Fitting a minibinder to FabZ

The starting design was a 94-residue minibinder, modelled with two helices and parts of two strands resting against its target, the 3-hydroxyacyl-[acyl-carrier-protein] dehydratase FabZ from Dialister.

Target sequence: MELNVEEIMEILPHRYPMLLVDKIIEMVPMKYAIGVKCVTMNEPFFQGHFPGHPVMPGALICEAMAQVGGVALQYPEENRGLIPMFTGMDHVRFRSPVLPGDQLVTKAVIKKIIGRMGKVHCECQAGGVHKAEADFLFYLMDPNDSPEKKEKEQEAQKK

Starting design: GYDYFVLRVPVDDGDDDGYPFVFVVPVPGDGGEEEYNRILRRVRRRFSRAELRLLARLARKFMDSDDDDDYSEEELAEFRLLERLLHRFLAAVL

This is the structural model for those sequences.
């Protein structure tokens, strides 16, 4: 299945400037997704990374890859409204820089799922050139399950 | 400004070979050290050292395992325990 950005925004909580997936070009929910991020000279992160030498930060490449996996994980109705928390990264490698003009294509494959916890393997490329890869540990957090959040909400309602 | 920090939970007496948990946490421009210490106090209140070592060990085992279809009963029990520990950990951090 394919998704445009408005459909992705119904699934992911991320918004500008931290929504780093423009569309999904192929997906089987809970199995894999292939997503696209068009990297332009207008990206806000190029203001500081680096003046006169625009290079996409590695942390944001990882974030962009993880968001593609997040769409596949959160597409099912029972997962809508959860917060995708990545809590660990393994085997992170950056093979070549991501530059303005690159169309970053990420394939995210869900390797394991135990309840709301999972492992996702991501690889991305632009123009057939491999850019990065990583493994992510995910947890889909229900914001209403936190005892401390419930206590804060109850205190705020009393005030 | 976009700021973040990596929270690494110490799991024993200075041994660094445990699983490094990573969070991207927005940090207010004037409160990063205070927020970090607040998170550490919450984690320490909710977890013993043994529980944190177990969390780190199980996370490593889960991430290193390549077999997602054929978990033994023992492995599944361990991964369900990991899920519960990870949920408690995230609740303490957030």
């Amino acid at each position: 299945m394919e998704l445009n950005v408005e459909e992705i925004m119904e699934i992911l909580p991320h918004r500008y400037p931290m929504l780093l997936v423009d569309k999904i070009i192929e997906m089987v929910p809970m199995k894999y997704a292939i997503g696209v991020k068009c990297v332009t000279m207008n990206e806000p992160f190029f203001q500081g990374h680096f003046p006169g030498h625009p290079v996409m930060p590695g942390a944001l490449i990882c974030e962009a890859m993880a968001q593609v996996g997040g769409v596949a994980l959160q597409y099912p109705e029972e997962n809508r409204g959860l917060i995708p928390m990545f809590t660990g990264m393994d085997h992170v490698r950056f093979r070549s820089p991501v530059l303005p003009g690159d169309q970053l294509v990420t394939k995210a494959v869900i390797k394991k799922i135990i309840g709301r916890m999972g492992k996702v393997h991501c690889e991305c490329q632009a123009g057939g050139v491999h850019k990065a890869e990583a493994d992510f540990l995910f947890y889909l957090m229900d914001p209403n399950d936190s005892p401390e959040k419930k206590e804060k909400e109850q205190e705020a309602q009393k005030k | 400004g976009y700021d973040y920090f990596v929270l690494r939970v110490p799991v024993d007496d200075g041994d660094d070979d445990g699983y490094p948990f990573v969070f991207v946490v927005p940090v207010p421009g004037d409160g990063g050290e205070e927020e970090y210490n607040r998170i550490l106090r919450r984690v320490r209140r909710r977890f013993s050292r043994a529980e944190l070592r177990l969390l780190a060990r199980l996370a490593r085992k889960f991430m290193d395992s390549d077999d997602d279809d054929d978990y033994s009963e023992e492995e599944l029990a361990e991964f369900r325990l990991l899920e519960r520990l990870l949920h408690r950990f995230l609740a303490a951090v957030l």

From the binder's second helix, Phe62 and Met63 made backbone hydrogen bonds to target Lys112 and Lys119. The third helix lay along a largely nonpolar surface that included target Ile114, Met117, Leu137 and Tyr139, while the second strand leaned on target Thr87. All structures and outcomes here were computed, not measured. Each mutant was built on the current lead, initially the starting design, and compared with it.

The first replacement was Phe79Met, in the binder's third helix, where the ring rested on target Ile114. The model suggested that affinity stayed about where it was. Methionine touched the same isoleucine, so either nonpolar side chain apparently served.

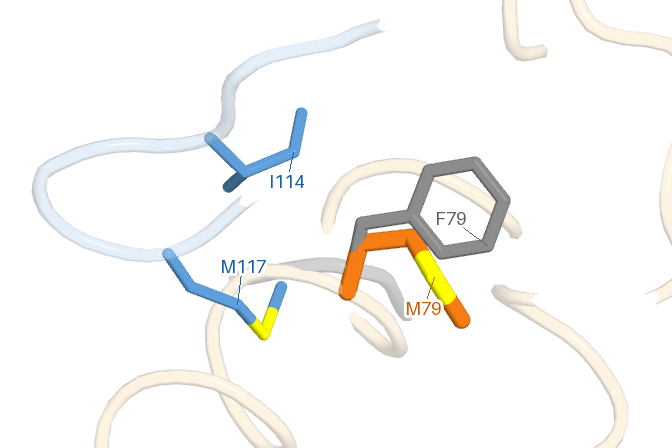
Phe79Met, with the old side chain in gray, the new one in orange, and target Ile114 and Met117 in blue. In every panel, a dashed line is a polar contact in that particular model; a bond that most other predictions lack is treated as absent in the text.

Leu82Met, a turn further along, changed a leucine that lay against target Met117. With it, the modelled complex seemed about as tightly bound. The methionine also reached target Leu137, but the added contact brought no evident benefit.

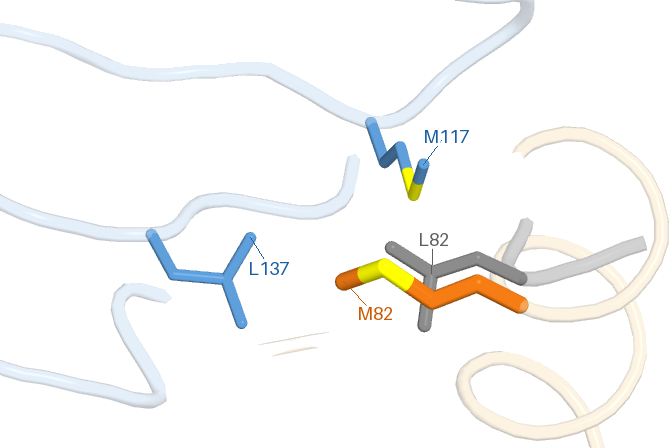
Leu82Met beside target Met117 and Leu137.

Tyr2Phe removed the hydroxyl from a first-strand residue that touched target Met18. Recognition of the target was predicted to continue essentially unaltered. Phenylalanine kept that contact and added target Pro17, Pro44 and Leu60, suggesting that the hydroxyl was dispensable in this design.

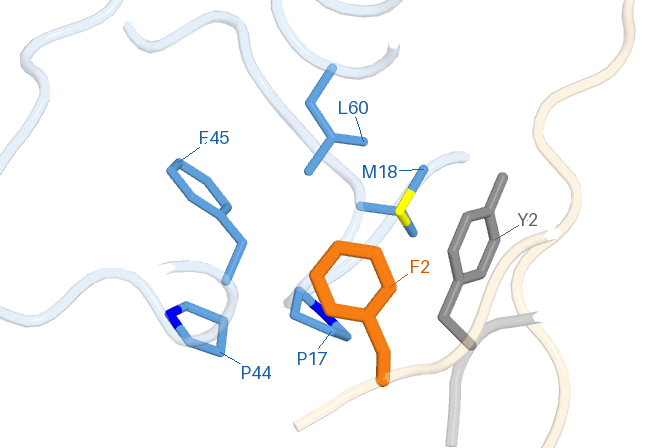
Tyr2Phe among target Pro17, Met18, Pro44, Phe45 and Leu60.

Leu94Tyr changed the binder's last residue, which sat on target Met85. What it did, basically, was leave predicted binding as it was. Tyrosine met the same methionine, and the chain end probably had room to spare for a ring.

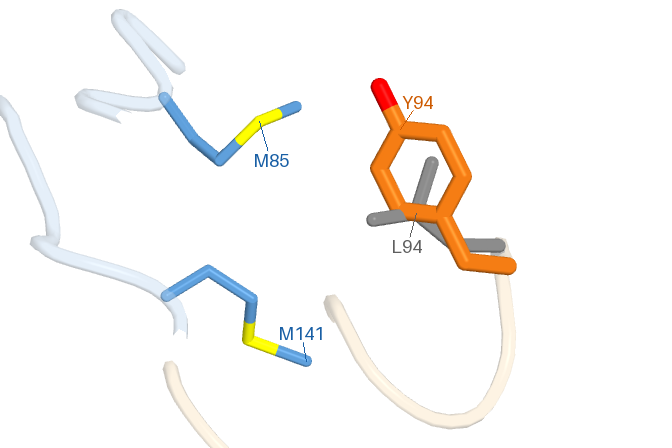
Leu94Tyr near target Met85 and Met141.

Phe62Pro altered the second helix. Besides its backbone hydrogen bond, the phenylalanine nestled among target Lys112, Ile114, Met117, Gly118 and Leu137. Modelled with the target, this mutant was seemingly a far weaker binder. Proline made no lasting contact, the binder shifted, and neighbouring Met63 lost its hold on target Lys119, Asp135 and Phe136. Proline has no amide hydrogen and restricts the backbone, so it probably distorted the stretch that bonded to the target's lysines.

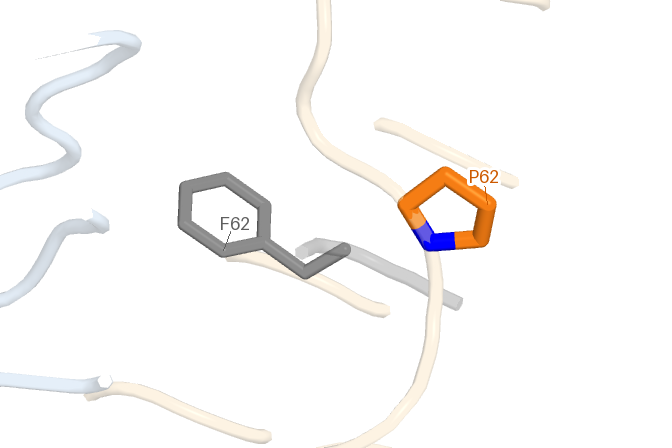
Phe62Pro, with the old binder superimposed on the new pose.

Ser72Asp put a negative charge on a binder loop, at a position with no steady target contact. The model suggested little change in affinity. Aspartate found no partner either, as might be expected away from the interface.

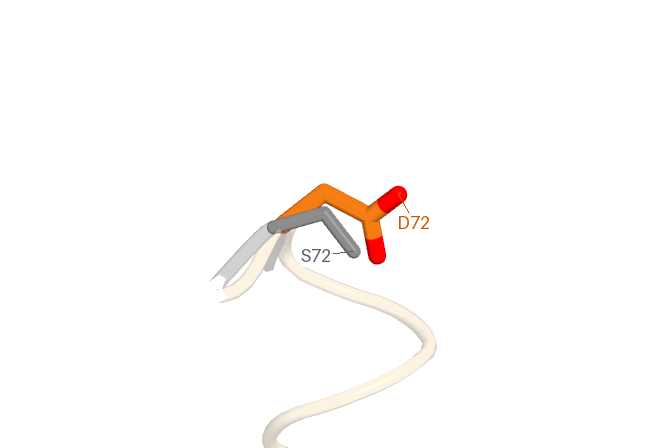
A close view of Ser72Asp.

His87Pro replaced a third-helix histidine that touched target Tyr139, Met141 and Asp145. With this replacement, the computed complex seemed roughly as tight as before. Proline retained only Tyr139, while binder Leu90 picked up target Met141 and binder Val22 met target Met89. Those gains may have offset the losses, although proline is usually a poor fit within a helix.

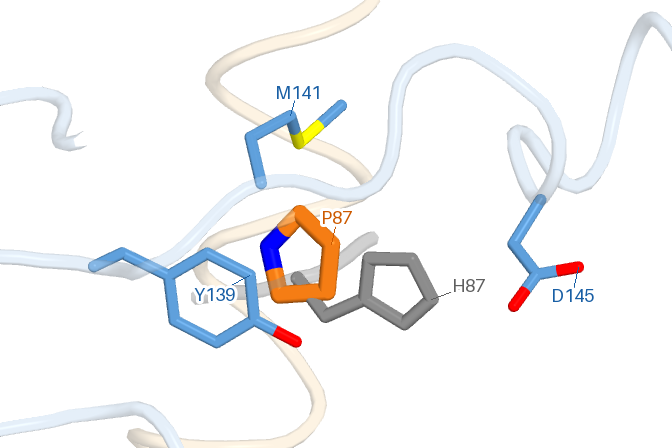
His87Pro with target Tyr139, Met141 and Asp145.

Leu86Met changed the adjacent leucine, which was seated against target Thr87, Met117, Leu137 and Tyr139. Recognition was expected to remain much the same. Methionine kept all of these but Thr87, and its flexible, nonpolar chain seemed an adequate substitute in this setting.

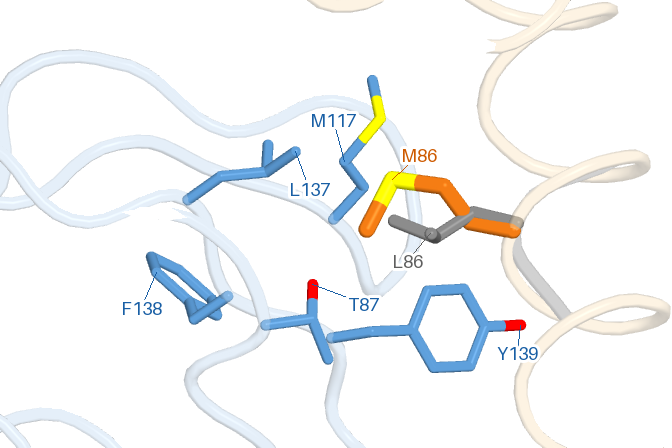
Leu86Met with target Thr87, Met117, Leu137, Phe138 and Tyr139.

Phe62Asn put a small polar group in place of the ring that lay among target Lys112, Ile114, Met117, Gly118 and Leu137. In essence, it left predicted binding unchanged. Asparagine gave up much of the nonpolar packing but preserved the backbone bond to Lys112, adding hydrogen bonds to that lysine and to the backbone of Gly118. Binder Val24 also formed a backbone bond with target Thr87. Set beside the proline result, this suggested that backbone geometry mattered more here than the ring, whose loss polar contacts could cover.

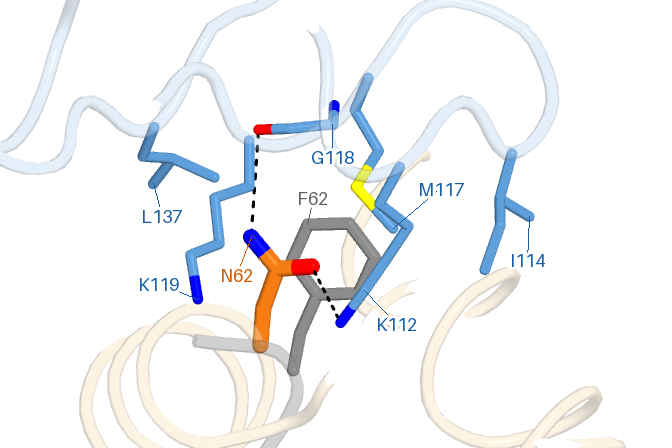
Phe62Asn among target Lys112, Ile114, Met117, Gly118, Lys119 and Leu137.

His87Trp placed a larger ring where histidine had met target Tyr139, Met141 and Asp145. In the modelled complex, the mutant was seemingly no different as a binder. Tryptophan kept those partners, extended to target Ser146, Pro147 and Lys150, and hydrogen-bonded to the backbone of Asp145. Covering more surface was evidently not enough, and the starting design remained the current lead.

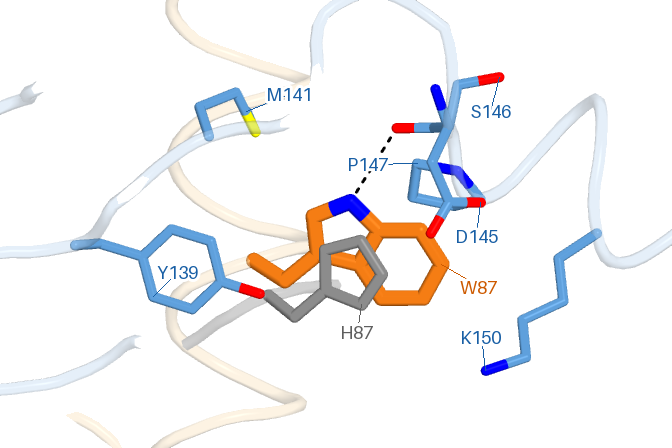
His87Trp with target Tyr139, Met141, Asp145, Ser146, Pro147 and Lys150.

His87Leu exchanged the same histidine, with the same neighbours, for a branched nonpolar side chain. The model suggested higher affinity than before, and this mutant became the current lead. Leucine sat against target Tyr139 and Pro147. Elsewhere, binder Phe23 left target Thr87, and binder Val22 and Val24 formed backbone-to-backbone hydrogen bonds with target Met89 and Thr87, pairing strand with strand. Because tryptophan had also reached Pro147, that contact alone was an unlikely explanation. Leucine favors helices and may have seated this one in a way that helped the strands pair.

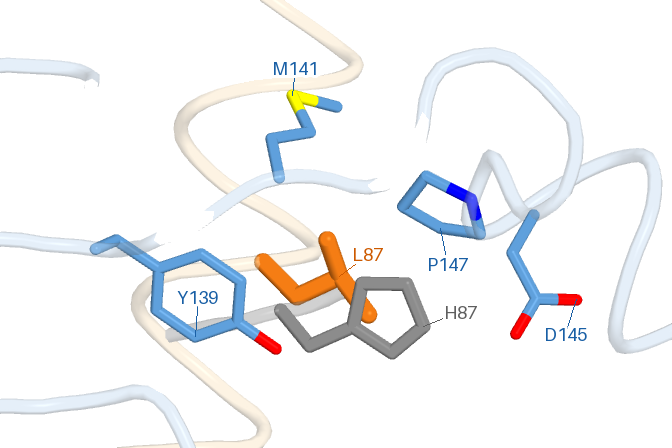
His87Leu with target Tyr139, Met141, Asp145 and Pro147.

Asp66Pro, made with Leu87 now in place, changed a binder loop residue that only grazed target Lys112. With it, the modelled complex seemed more loosely bound. Proline likewise just brushed the lysine, but the strand-pairing bonds of binder Val22 and Val24 disappeared. The local contacts did not explain the result; a stiffer loop may have altered how the whole binder sat.

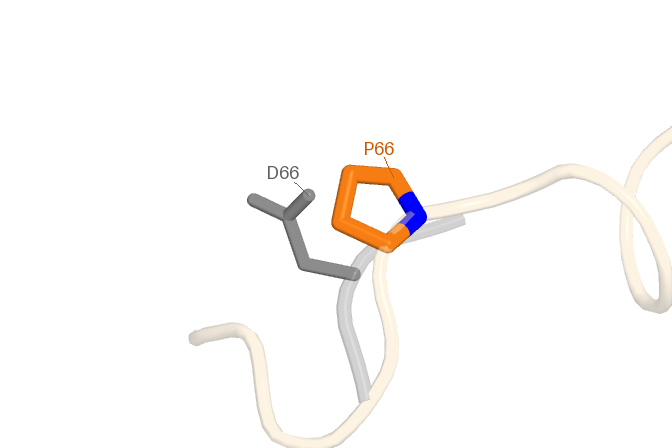
A close view of Asp66Pro.

Arg60Ser shortened a second-helix residue that formed a salt bridge with target Asp90. Recognition of the target was predicted to deteriorate. Serine made no steady contact, and the missing charge pair was the likely cause. Binder Asp64 also lay near target Asp90, so the arginine may have eased repulsion between the two acids.

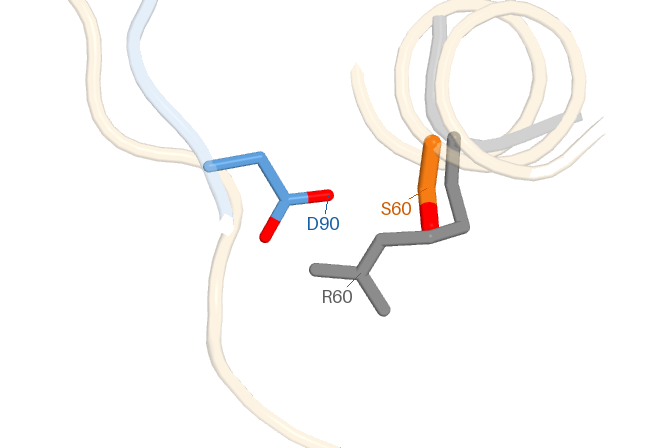
Arg60Ser beside target Asp90.

Leu86Met was then tried in the current lead, where the leucine touched target Met117, Leu137 and Tyr139. What it did this time was reduce predicted binding. Methionine kept the same partners, but the backbone bond between binder Val24 and target Thr87 was lost. The starting design had no such bond to lose, which may explain why one replacement fared differently in the two backgrounds.

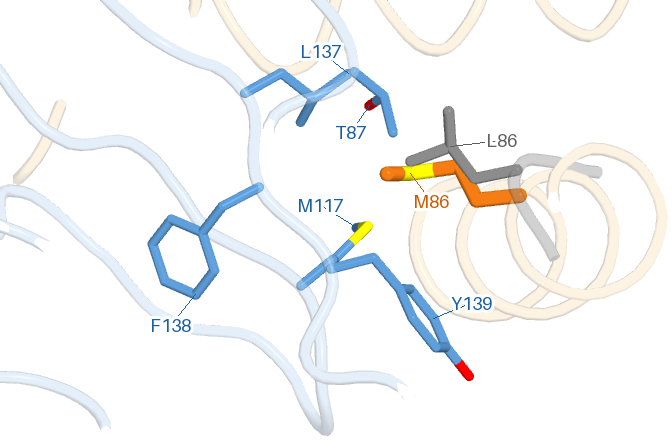
Leu86Met beside target Thr87, Met117, Leu137, Phe138 and Tyr139.

Tyr19Arg changed a loop residue just before the binder's second strand, which in the current lead hydrogen-bonded to target Asp90. Modelled with the target, the mutant was seemingly a stronger binder, and Arg19 was carried forward with Leu87. Arginine turned the hydrogen bond into a salt bridge. Binder Tyr2 also gained a hydrogen bond to target Glu63, and binder Val25 settled on target Thr87. Together with the Arg60Ser result, this suggested that Asp90 favored positively charged neighbours.

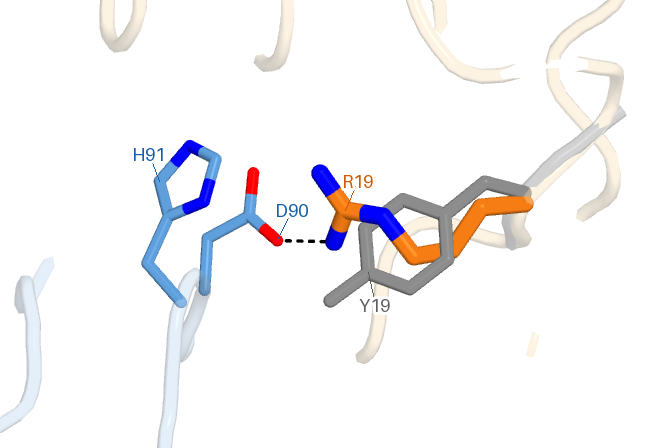
Tyr19Arg near target Asp90 and His91.

Leu86Pro replaced the third-helix leucine, which now rested on target Leu137 and Tyr139. The model suggested far lower affinity. It could not place the binder reliably, so there were no new contacts to read. Proline probably disturbed the helix while removing a well-seated side chain. Its tolerance at binder position 87 in the starting design implied that the cost depended on the exact site or background.

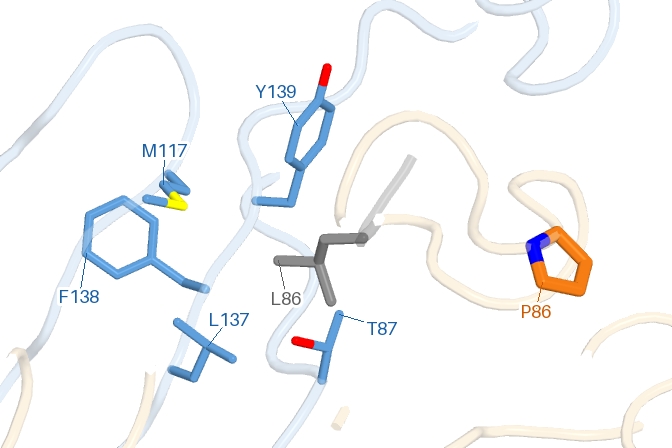
Leu86Pro superimposed on the earlier design's pose, with target Thr87, Met117, Leu137, Phe138 and Tyr139.

Pro26Phe put an aromatic ring in the binder's second strand, where proline lay against target Met85. With it, the computed complex seemed much more loosely bound. Phenylalanine pressed on target Glu63 instead, and binder Tyr2 and Tyr4 lost their hydrogen bonds to that glutamate. The bond from binder Asp64 to target His91 went too. The ring probably displaced polar partners from a charged group without being able to replace them.

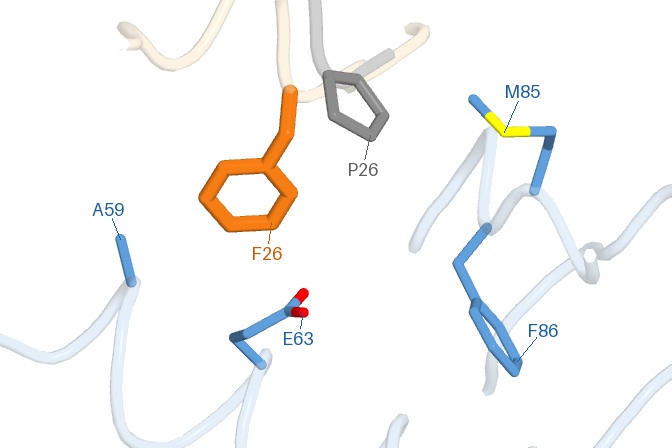
Pro26Phe with target Ala59, Glu63, Met85 and Phe86.

The best design overall was Tyr19Arg/His87Leu. It was predicted to bind far better than the starting design, with a confidently modelled interface.

Final design: GYDYFVLRVPVDDGDDDGRPFVFVVPVPGDGGEEEYNRILRRVRRRFSRAELRLLARLARKFMDSDDDDDYSEEELAEFRLLERLLLRFLAAVL

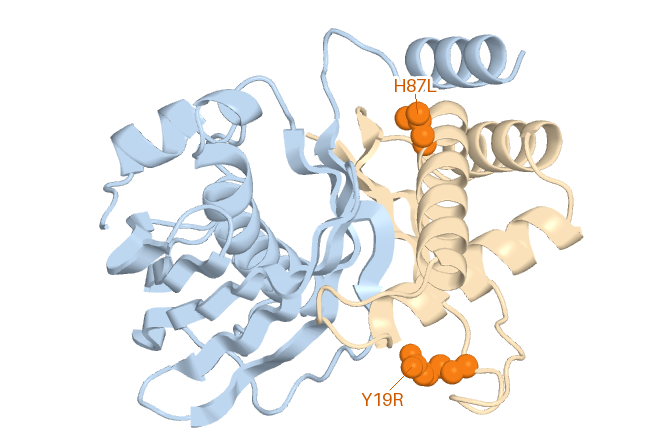
The whole final complex, with the target in pale blue, the binder in pale orange, and the Tyr19Arg/His87Leu side chains as orange spheres.

Taken together, the predictions favored a binder that paired a strand with the target's, here through the backbones of binder Val22 and Val24 against target Met89 and Thr87. They favored positive charge near target Asp90, supplied by arginines at binder positions 19 and 60. Along the third helix they favored nonpolar side chains over target Ile114, Met117, Leu137 and Tyr139: methionine served about as well as the originals at binder positions 79 and 82, while leucine did best at 86 and 87. Binder position 62 accepted either a ring that packed or an amide that hydrogen-bonded, both of which kept the backbone bond to target Lys112.

The predictions argued against proline at binder positions 62, 66 and 86, and against a bulky ring at 26, where the compact proline left target Glu63 free to bond with the binder's tyrosines. Extra side-chain contact alone earned little, whereas the better designs combined intact strand pairing with complementary charge.